The starting design is an antibody Fv that sits on a largely acidic face of an acyl carrier protein from Myxococcota.

Target sequence: MTKEEIFEKIQSVLVDSFELDPSCVVPTAHLMDDLDLDSIDAIDLAVAIERETSLDISEEELRSLRIVQDAVDLIERRLAEA

Starting design: VH: QVQLVQSGAEVKKPGASVKVSCKASGYTSADYRITWVRQAPGQGLEWMGWISPASGATNYAQRLQGRVTMTTDTSTSTAYMELRSLRSDDTAVYYCARGPDWVPDEDDDDNNPWGQGTLVTVSS VL: DIQMTQSPSSLSASVGDRVTITCRASQSIRYKLNWYQQKPGKAPKLLISAASILLSGVPSRFSGSGSGTDFTLTISSLQPDDFATYYCQQLQSIPRTFGQGTKLEIK

Folding the sequences together gives this model.
């Protein structure tokens, strides 16, 4: 998958499952500060990523995420390792 | 276990400003927010806004926009809330609270500690 | 802003009673609702997060349920320590509005 395809999947998850405004979900958006996500949302995001990609995201990997682009980069890296 | 200790009560006149401090002690994660909430006498809770100490990012309730400034001093682990152009209806107890971590350690208690509150009285 | 409406505004009950407090959001907040207990002169204490998750140290007689717009806090067998004011808070959007509170008094 390309980075653009990965971003579109993450954006779709955030809009559809987290009910966020699509215009707010941009690569530089901060997960907590801009998108107002919390620790329960972090867990739900990991579950949604697993559903979309079959990747099992660890708590440590999830904890490292700050902006939307970080999630895109993590998924790209993990898919390349597979 | 994090504790939040706030500055003492204040009495102010209309038009003045007040700056309330909130000092954190104990271990904290790197990615959390300090939220400010106020409660007028006999009334409910009103969310004022939050600040992220790591980034300095803030978000304020729209009705307070332009009158409130939230800051942090990471060297002293202290957050500040300044409210300007005080009115009598700003009389309240002001609380700071540590917001939830992005992903807390599995051994940590999920309690989100609150400060003890700071009474600010605005009267002629 | 999302409005949070609690019912009832006040309630008198006896030790041992089952108590139900409701909270209604003006639009969907999914499960992003906290319940707080506040005693006079004290800071609020978080009891339940994400509508139903009981925080560590909170007695098991407290429970929360609901999603979308309608939420319930239940105390299965009221104890003397439970007389307080209870608030819900939505965390779906900014401002993170509170309900107006429910004062629970001893009968």
């Amino acid at each position: 998958m390309t980075k653009e395809e990965i971003f579109e999947k993450i954006q779709s998850v955030l809009v559809d499952s987290f009910e966020l405004d699509p215009s707010c979900v941009v690569p530089t958006a901060h997960l907590m500060d801009d998108l107002d996500l919390d620790s329960i949302d972090a867990i739900d995001l990991a579950v949604a990523i697993e559903r979309e990609t079959s990747l099992d995201i660890s708590e440590e990997e999830l904890r490292s995420l700050r902006i939307v682009q970080d999630a895109v980069d993590l998924i790209e890296r993990r898919l390349a390792e597979a | 276990q994090v504790q939040l200790v706030q500055s003492g009560a204040e009495v102010k006149k209309p038009g003045a400003s007040v700056k309330v401090s909130c000092k954190a002690s104990g271990y904290t994660s790197a990615d959390y927010r300090i939220t400010w909430v106020r409660q007028a006498p006999g009334q409910g809770l009103e969310w004022m806004g939050w600040i992220s100490p790591a980034s300095g990012a803030t978000n304020y309730a729209q009705r307070l926009q332009g009158r409130v400034t939230m800051t942090t001093d990471t060297s002293t682990s202290t957050a500040y809330m300044e409210l300007r152009s005080l009115r009598s209806d700003d009389t309240a107890v002001y609380y700071c609270a540590r917001g939830p971590d992005w992903v807390p350690d599995e051994d940590d208690d999920d309690n989100n500690p609150w400060g003890q509150g700071t009474l600010v009285t605005v009267s002629s | 802003d999302i409005q949070m409406t609690q019912s009832p505004s006040s309630l008198s009950a006896s030790v041992g009673d089952r108590v139900t407090i409701t909270c209604r959001a003006s639009q969907s907040i999914r499960y992003k609702l906290n319940w707080y207990q506040q005693k006079p002169g004290k800071a609020p204490k978080l009891l339940i997060s994400a509508a139903s998750i009981l925080l560590s140290g909170v007695p098991s007689r407290f429970s929360g349920s609901g999603s979308g717009t309608d939420f319930t806090l239940t105390i299965s067998s009221l104890q003397p320590d439970d007389f307080a004011t209870y608030y819900c808070q939505q965390l779906q959007s900014i401002p993170r509005t509170f309900g107006q509170g429910t004062k629970l008094e001893i009968k």

Residues are numbered sequentially along each chain, not by an antibody scheme. All structures and binding outcomes here come from computation, not measurement.

In CDR-H3, heavy-chain W102 nestles among target residues including L31, M32, L37 and A42, while heavy-chain V103 rests against target L62 and R63. CDR-H2 covers target D33. Heavy-chain R33 and light-chain R96 form salt bridges with target D36, and light-chain K32 pairs with target D38 and D41. Each variant is built from and compared with the reference, the best design so far, which at first is the starting design.

What does heavy-chain S55->T, in CDR-H2, do to binding?

Prediction: Binding is computed to stay about the same, so the reference stands. Serine hydrogen-bonds to target D33, and threonine, which also has a hydroxyl, keeps that bond. Its extra methyl group appears to be tolerated without adding much.

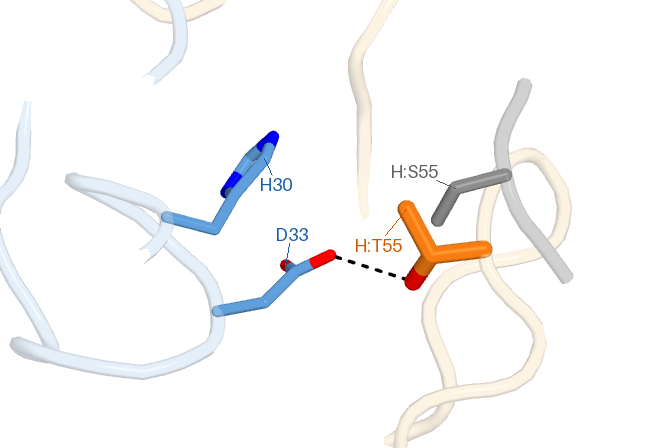
Heavy-chain S55->T beside target H30 and D33, with the old side chain in gray, the new one in orange and target residues in blue. Throughout, dashed lines are the polar contacts of just the one model drawn; the text counts only contacts that most of the models share.

How does a variant with heavy-chain D31->N and Y32->H and light-chain I94->Y fare?

Prediction: It is predicted to improve binding and becomes the reference. In CDR-L3, isoleucine only grazes target D36, whereas tyrosine lies against it and supplies a hydrogen bond. In CDR-H1, N31 stays against target R66 without the aspartate's salt bridge, and heavy-chain D101 pairs with that arginine instead. Heavy-chain position 32 has no steady contact either way. This variant alone cannot apportion the gain.

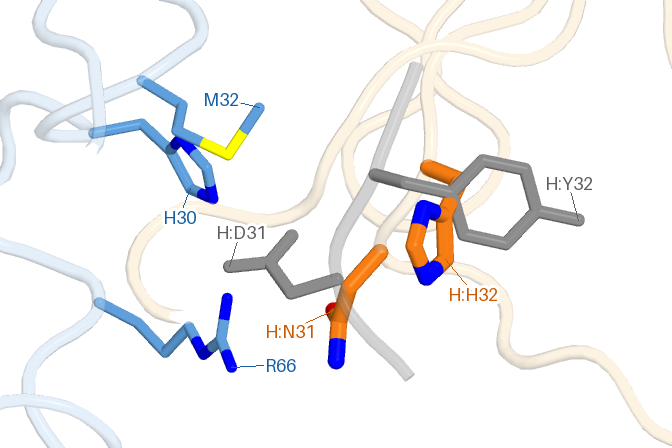
Heavy-chain D31->N and Y32->H with target H30, M32 and R66.

What follows from light-chain R96->Y, also in CDR-L3?

Prediction: The replacement is predicted to weaken binding greatly and is dropped. Arginine's salt bridge with target D36 gives way to a hydrogen bond from neutral tyrosine. This suggests that the acidic loop needs a positive partner here, and that a hydroxyl is a poor substitute.

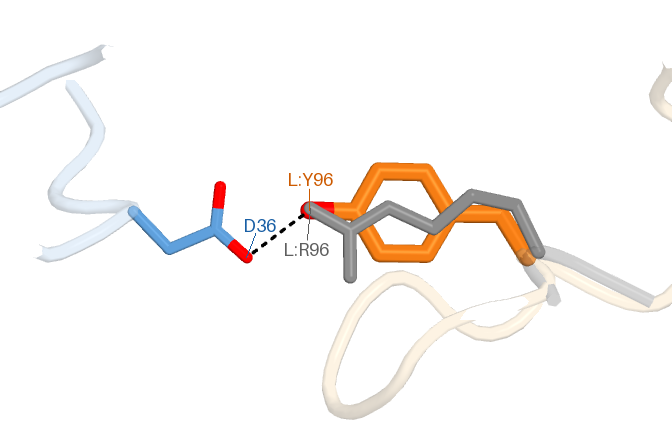
Light-chain R96->Y with target D36.

What if heavy-chain N31->D restores the starting residue?

Prediction: The reversal is computed to be unfavorable, so asparagine stays. Aspartate regains its salt bridge with target R66, but heavy-chain D101 loses its own. A neutral residue at heavy-chain position 31 may favor the pairing from CDR-H3, so a new salt bridge has to be weighed against what disappears nearby.

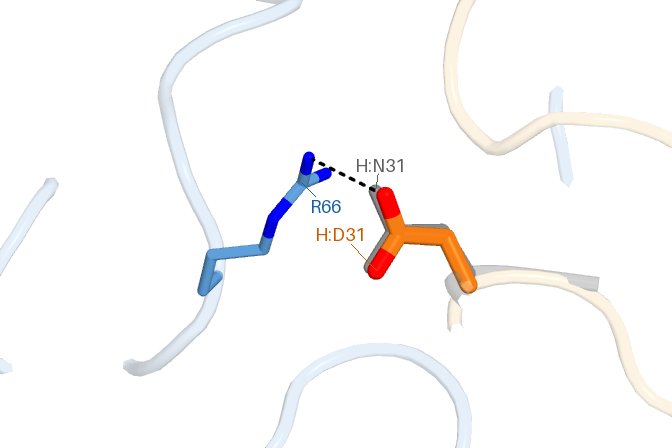
Heavy-chain N31->D with target R66.

How does the complex respond to heavy-chain A54->E in CDR-H2?

Prediction: Glutamate is predicted to stabilize the complex and is carried forward. Alanine has no steady contact, while the longer side chain reaches target H30, lying against it and hydrogen-bonding to it, and forms a salt bridge with target R66. A negative charge probably suits this spot because it meets a basic patch on an otherwise acidic surface.

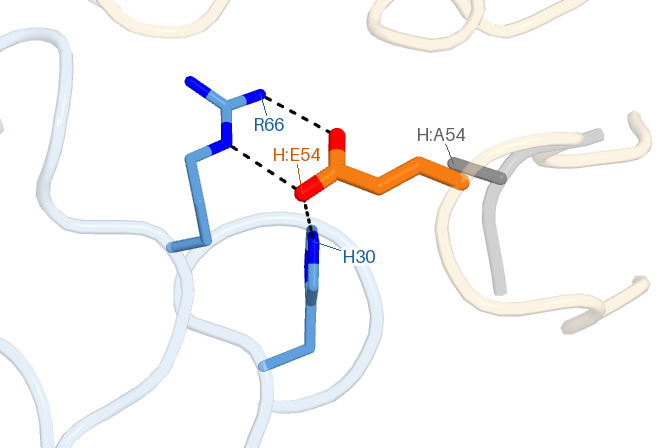
Heavy-chain A54->E with target H30 and R66.

What is the effect of heavy-chain D109->E in CDR-H3?

Prediction: Predicted binding is essentially unchanged, and the reference keeps aspartate. Neither residue makes steady contact with the target, and the charge is the same. Heavy-chain N31 and P104 lose their contacts with target R66 and S39, respectively, at no evident cost.

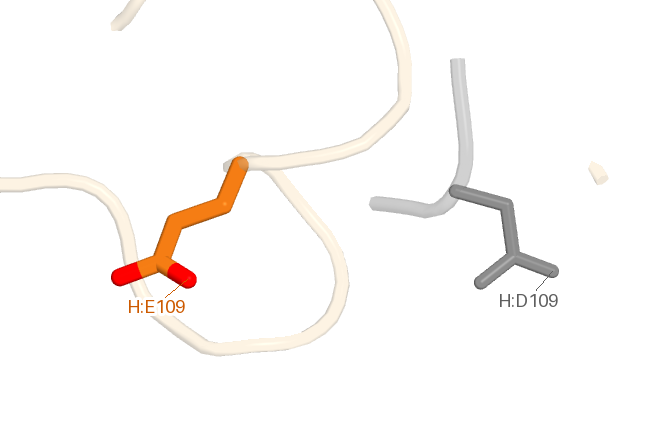
Heavy-chain D109->E, with the old binder laid onto the new pose and no target residue close enough to be drawn.

Where do heavy-chain S55->Y and V103->I, with light-chain Q92->R, leave the design?

Prediction: It comes out far behind in the prediction, and none of them is kept. Tyrosine gives up serine's hydrogen bond to target D33 for one to target R66. Isoleucine adds contact with target A42, and the arginine in CDR-L3 gains a salt bridge with target E19. Meanwhile, heavy-chain R33 loses its salt bridge with target D36, and heavy-chain E54 its hydrogen bond to target H30. Disruption of these polar contacts may outweigh the additions, though no single replacement can be blamed.

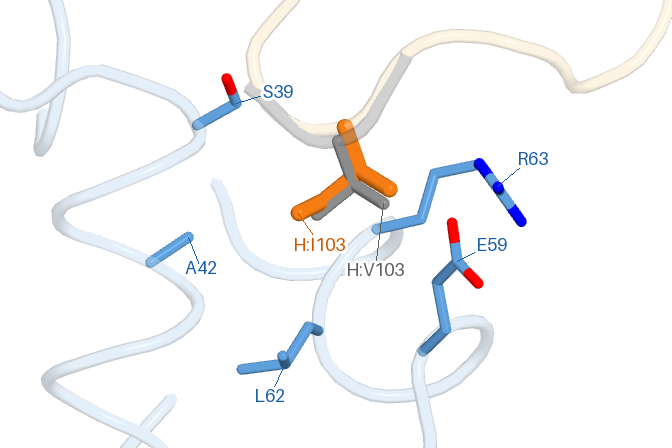
Heavy-chain V103->I with target S39, A42, E59, L62 and R63.

What happens with heavy-chain S55->L and D101->H plus light-chain Y94->D?

Prediction: Together they are predicted to impair binding severely, so the reference holds. Leucine touches target H30 but has no hydroxyl for target D33. Histidine loses the salt bridge with target R66, although its backbone bonds to that of target S39. The new light-chain aspartate puts a negative charge beside target D36, where tyrosine offers a hydrogen bond. Any of these changes could contribute.

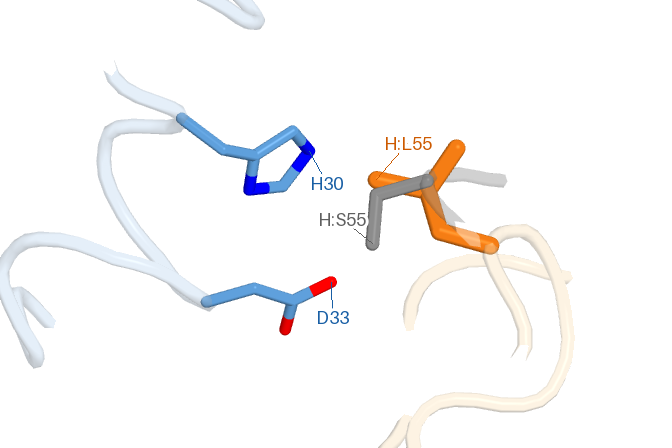
Heavy-chain S55->L with target H30 and D33.

How do the heavy-chain replacements N31->D, P100->A and V103->I perform together?

Prediction: The set is predicted to destabilize the complex and is not adopted. Alanine, like proline, only brushes target M32, and isoleucine again reaches target A42. Aspartate loses asparagine's contact with target R66, and the salt bridge from heavy-chain D101 to that arginine disappears, as it does with N31->D alone. That shared loss may matter, even though heavy-chain D105 gains a salt bridge with target R63.

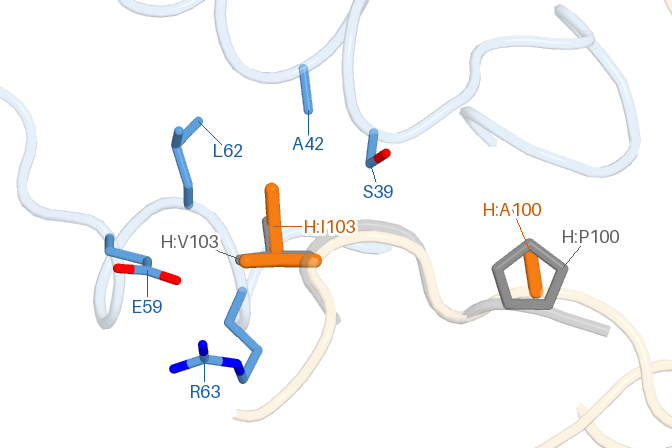
Heavy-chain V103->I and P100->A with target S39, A42, E59, L62 and R63.

What comes of combining heavy-chain E54->K and D101->G with light-chain Y94->A?

Prediction: This combination is computed to be highly unfavorable, leaving the reference in place. Target R66 loses both acidic partners and now has a positive lysine nearby. Glycine makes a backbone hydrogen bond with target S39, while alanine scarcely reaches target D36. Charge repulsion and the lost side-chain contacts are likely causes, but their shares cannot be separated.

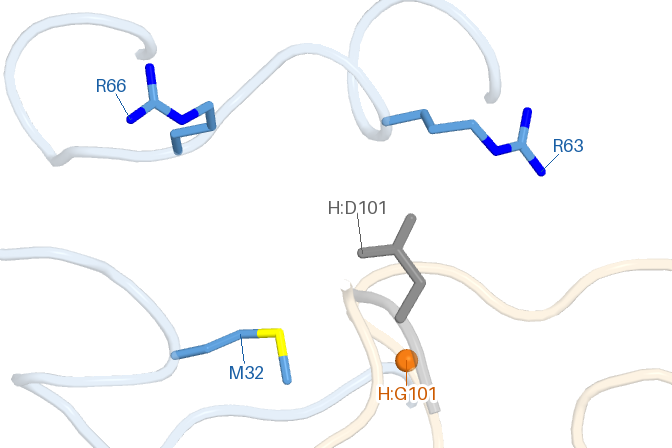
Heavy-chain D101->G with target M32, R63 and R66.

How does a variant carrying heavy-chain S55->T, A57->K and E106->P compare?

Prediction: It is predicted to strengthen binding, and all three replacements enter the reference. Threonine preserves serine's contacts with target H30 and D33. Where alanine only skims target D33, lysine extends from CDR-H2 to lie against target D34 and form a salt bridge. Neither glutamate nor proline at heavy-chain position 106 has a steady contact. Since S55->T alone makes little difference in the starting design, the new charge pair is a plausible explanation, though proline could also help by shaping CDR-H3.

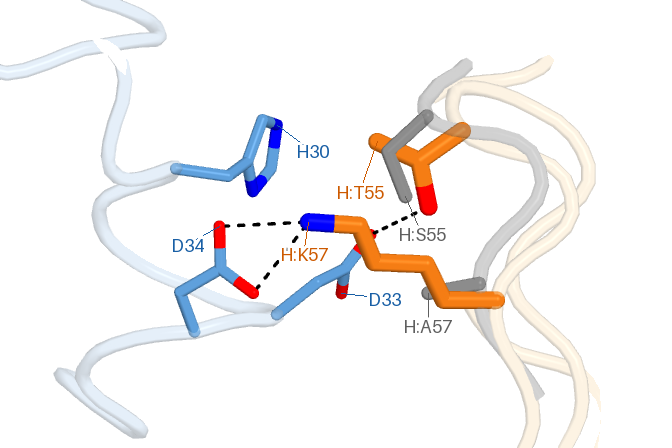
Heavy-chain S55->T and A57->K with target H30, D33 and D34.

What does heavy-chain P100->K do in CDR-H3?

Prediction: The variant comes out about level in the prediction, and proline is retained. Both residues make only glancing contact with target M32. The lysine finds no acidic partner on the target, which suggests that added positive charge is not enough by itself.

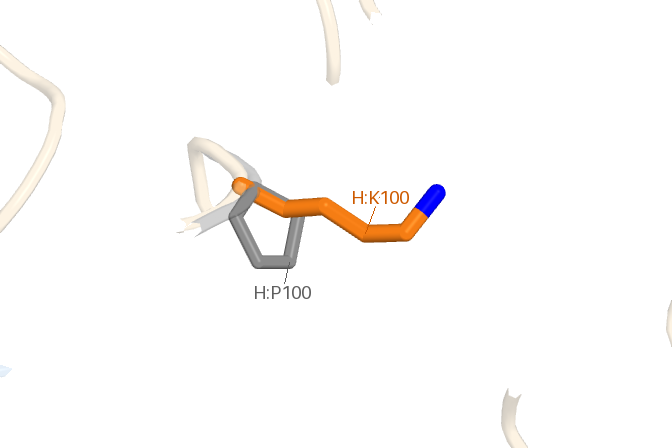
Heavy-chain P100->K, with no target residue near enough to be drawn.

What results from heavy-chain R33->Y with light-chain I53->T and L91->V?

Prediction: These are predicted to destabilize the complex sharply and are discarded. In CDR-H1, tyrosine keeps the hydrogen bond to the backbone of target M32 and bonds to target D33, but arginine's salt bridges with target D33 and D36 are gone. In CDR-L2, threonine loses most of isoleucine's contact with target I40, while in CDR-L3 valine loses a marginal touch on target D36. The missing charge may be important, although it is not tested alone.

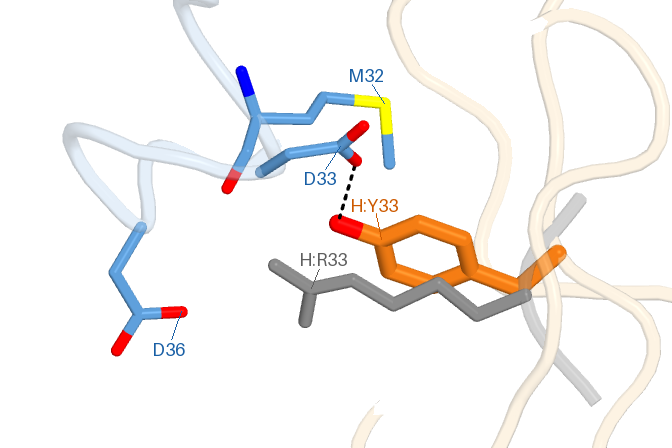
Heavy-chain R33->Y with target M32, D33 and D36.

How does heavy-chain V103->I fare alongside light-chain K32->N and L91->I?

Prediction: The variant is predicted to weaken binding substantially, so the reference is unchanged. The heavy-chain isoleucine again adds target A42, and light-chain position 91 stays peripheral. In CDR-L1, the shorter, neutral asparagine loses lysine's salt bridges with target D38 and D41, and neighboring light-chain Y31 loses its hydrogen bonds to the same pair. The lysine may both balance their charge and help position the tyrosine.

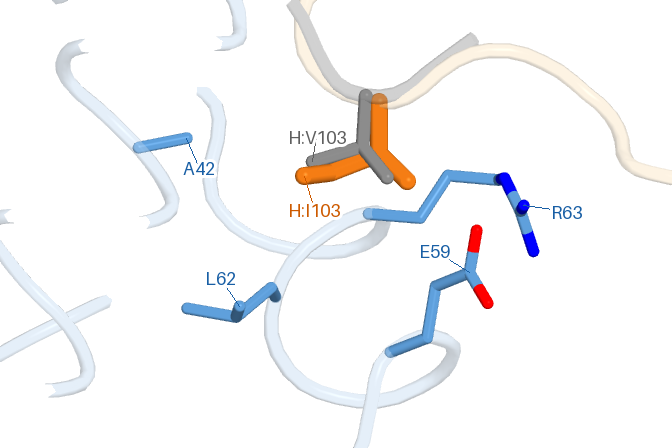
Heavy-chain V103->I with target A42, E59, L62 and R63.

What if heavy-chain S52->L accompanies light-chain R30->H and L91->A?

Prediction: This variant comes out far behind in the prediction and is set aside. In the reference, the CDR-H2 serine hydrogen-bonds to target D33, while light-chain R30 and L91 only graze target D41 and D36, respectively. Leucine's side chain cannot make that bond, but the variant cannot be placed reliably on the target, so there are no new contacts to explain the result.

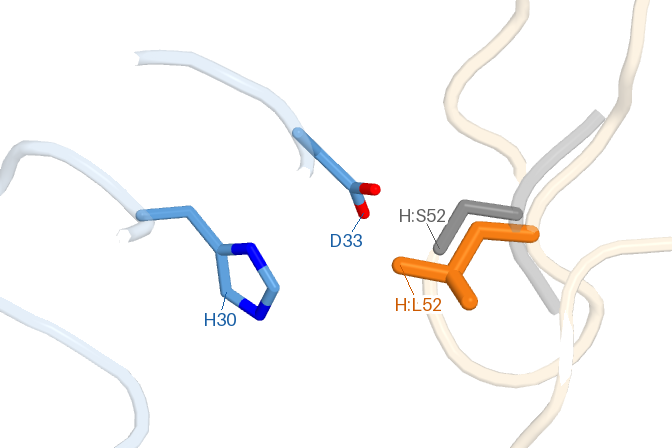
Heavy-chain S52->L near target H30 and D33, with the variant laid onto the earlier design's pose.

What does heavy-chain S52->G do on its own?

Prediction: Glycine is predicted to impair binding greatly, and serine stays. The hydrogen bond to target D33 dwindles to a faint touch. Heavy-chain E54 also stops lying against target H30, and light-chain Y31 loses its bond to target D38. With only one replacement involved, the serine appears important, probably for its hydroxyl and perhaps because glycine loosens the loop.

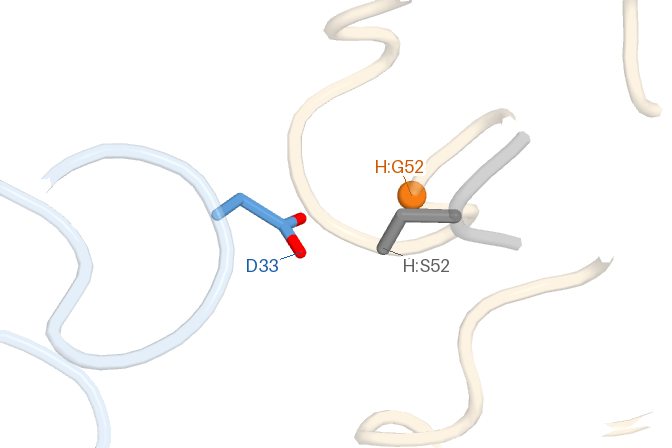
Heavy-chain S52->G with target D33.

How do light-chain Y31->F, K32->L and A50->P affect the complex?

Prediction: They are computed to be strongly unfavorable and are not kept. In the reference, the tyrosine hydrogen-bonds to target D38 and D41, the lysine forms salt bridges with both, and the CDR-L2 alanine just brushes target I40. Phenylalanine and leucine remove the hydroxyl and the charge, plausibly leaving those aspartates without partners. No dependable bound structure emerges, so this inference rests on the old contacts only.

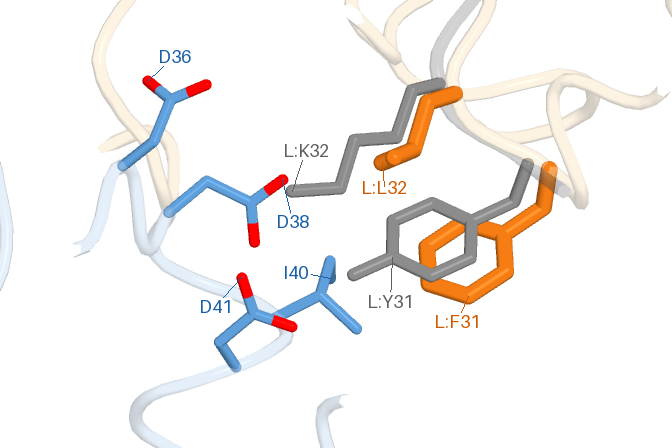
Light-chain Y31->F and K32->L near target D36, D38, I40 and D41, with the variant laid onto the earlier design's pose.

The best design overall carries heavy-chain D31->N, Y32->H, A54->E, S55->T, A57->K and E106->P, together with light-chain I94->Y. It comes out far ahead of the starting design in the prediction, and its interface is modelled with confidence.

Final design: VH: QVQLVQSGAEVKKPGASVKVSCKASGYTSANHRITWVRQAPGQGLEWMGWISPETGKTNYAQRLQGRVTMTTDTSTSTAYMELRSLRSDDTAVYYCARGPDWVPDPDDDDNNPWGQGTLVTVSS VL: DIQMTQSPSSLSASVGDRVTITCRASQSIRYKLNWYQQKPGKAPKLLISAASILLSGVPSRFSGSGSGTDFTLTISSLQPDDFATYYCQQLQSYPRTFGQGTKLEIK

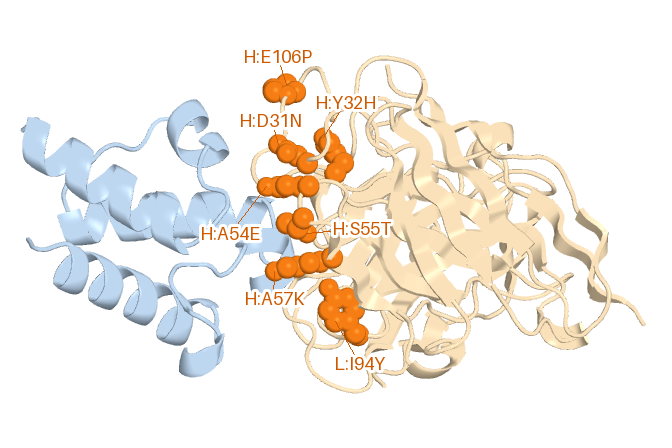
The whole final complex, with the target in pale blue, the binder in pale orange and side chains that differ from the start as orange spheres.

Against this target, the predictions favor charges matched to local partners around a hydrophobic center. Heavy-chain W102 supplies that center against target L31, M32, L37, A42 and L45, although no variant tests it. Heavy-chain V103 sits alongside, and isoleucine there appears only in losing combinations, so its own effect is unresolved.

For the target's aspartates, the favored partners are positive side chains: heavy-chain R33 for target D33 and D36, heavy-chain K57 for target D34, light-chain R96 for target D36, and light-chain K32 for target D38 and D41. Hydroxyls complete this network, on small residues at heavy-chain positions 52 and 55 and on tyrosines at light-chain positions 31 and 94. Around target R66, the preference switches to acidic heavy-chain E54 and D101, with neutral heavy-chain N31 nearby. The evidence is most direct for heavy-chain N31, S52 and E54 and light-chain R96, each isolated by a single replacement.

The predictions argue against removing these charges or hydroxyls, putting bulky residues at heavy-chain positions 52 and 55, or turning a partner of target D36 or R66 into a like charge. They favor new contacts that leave the existing polar network intact.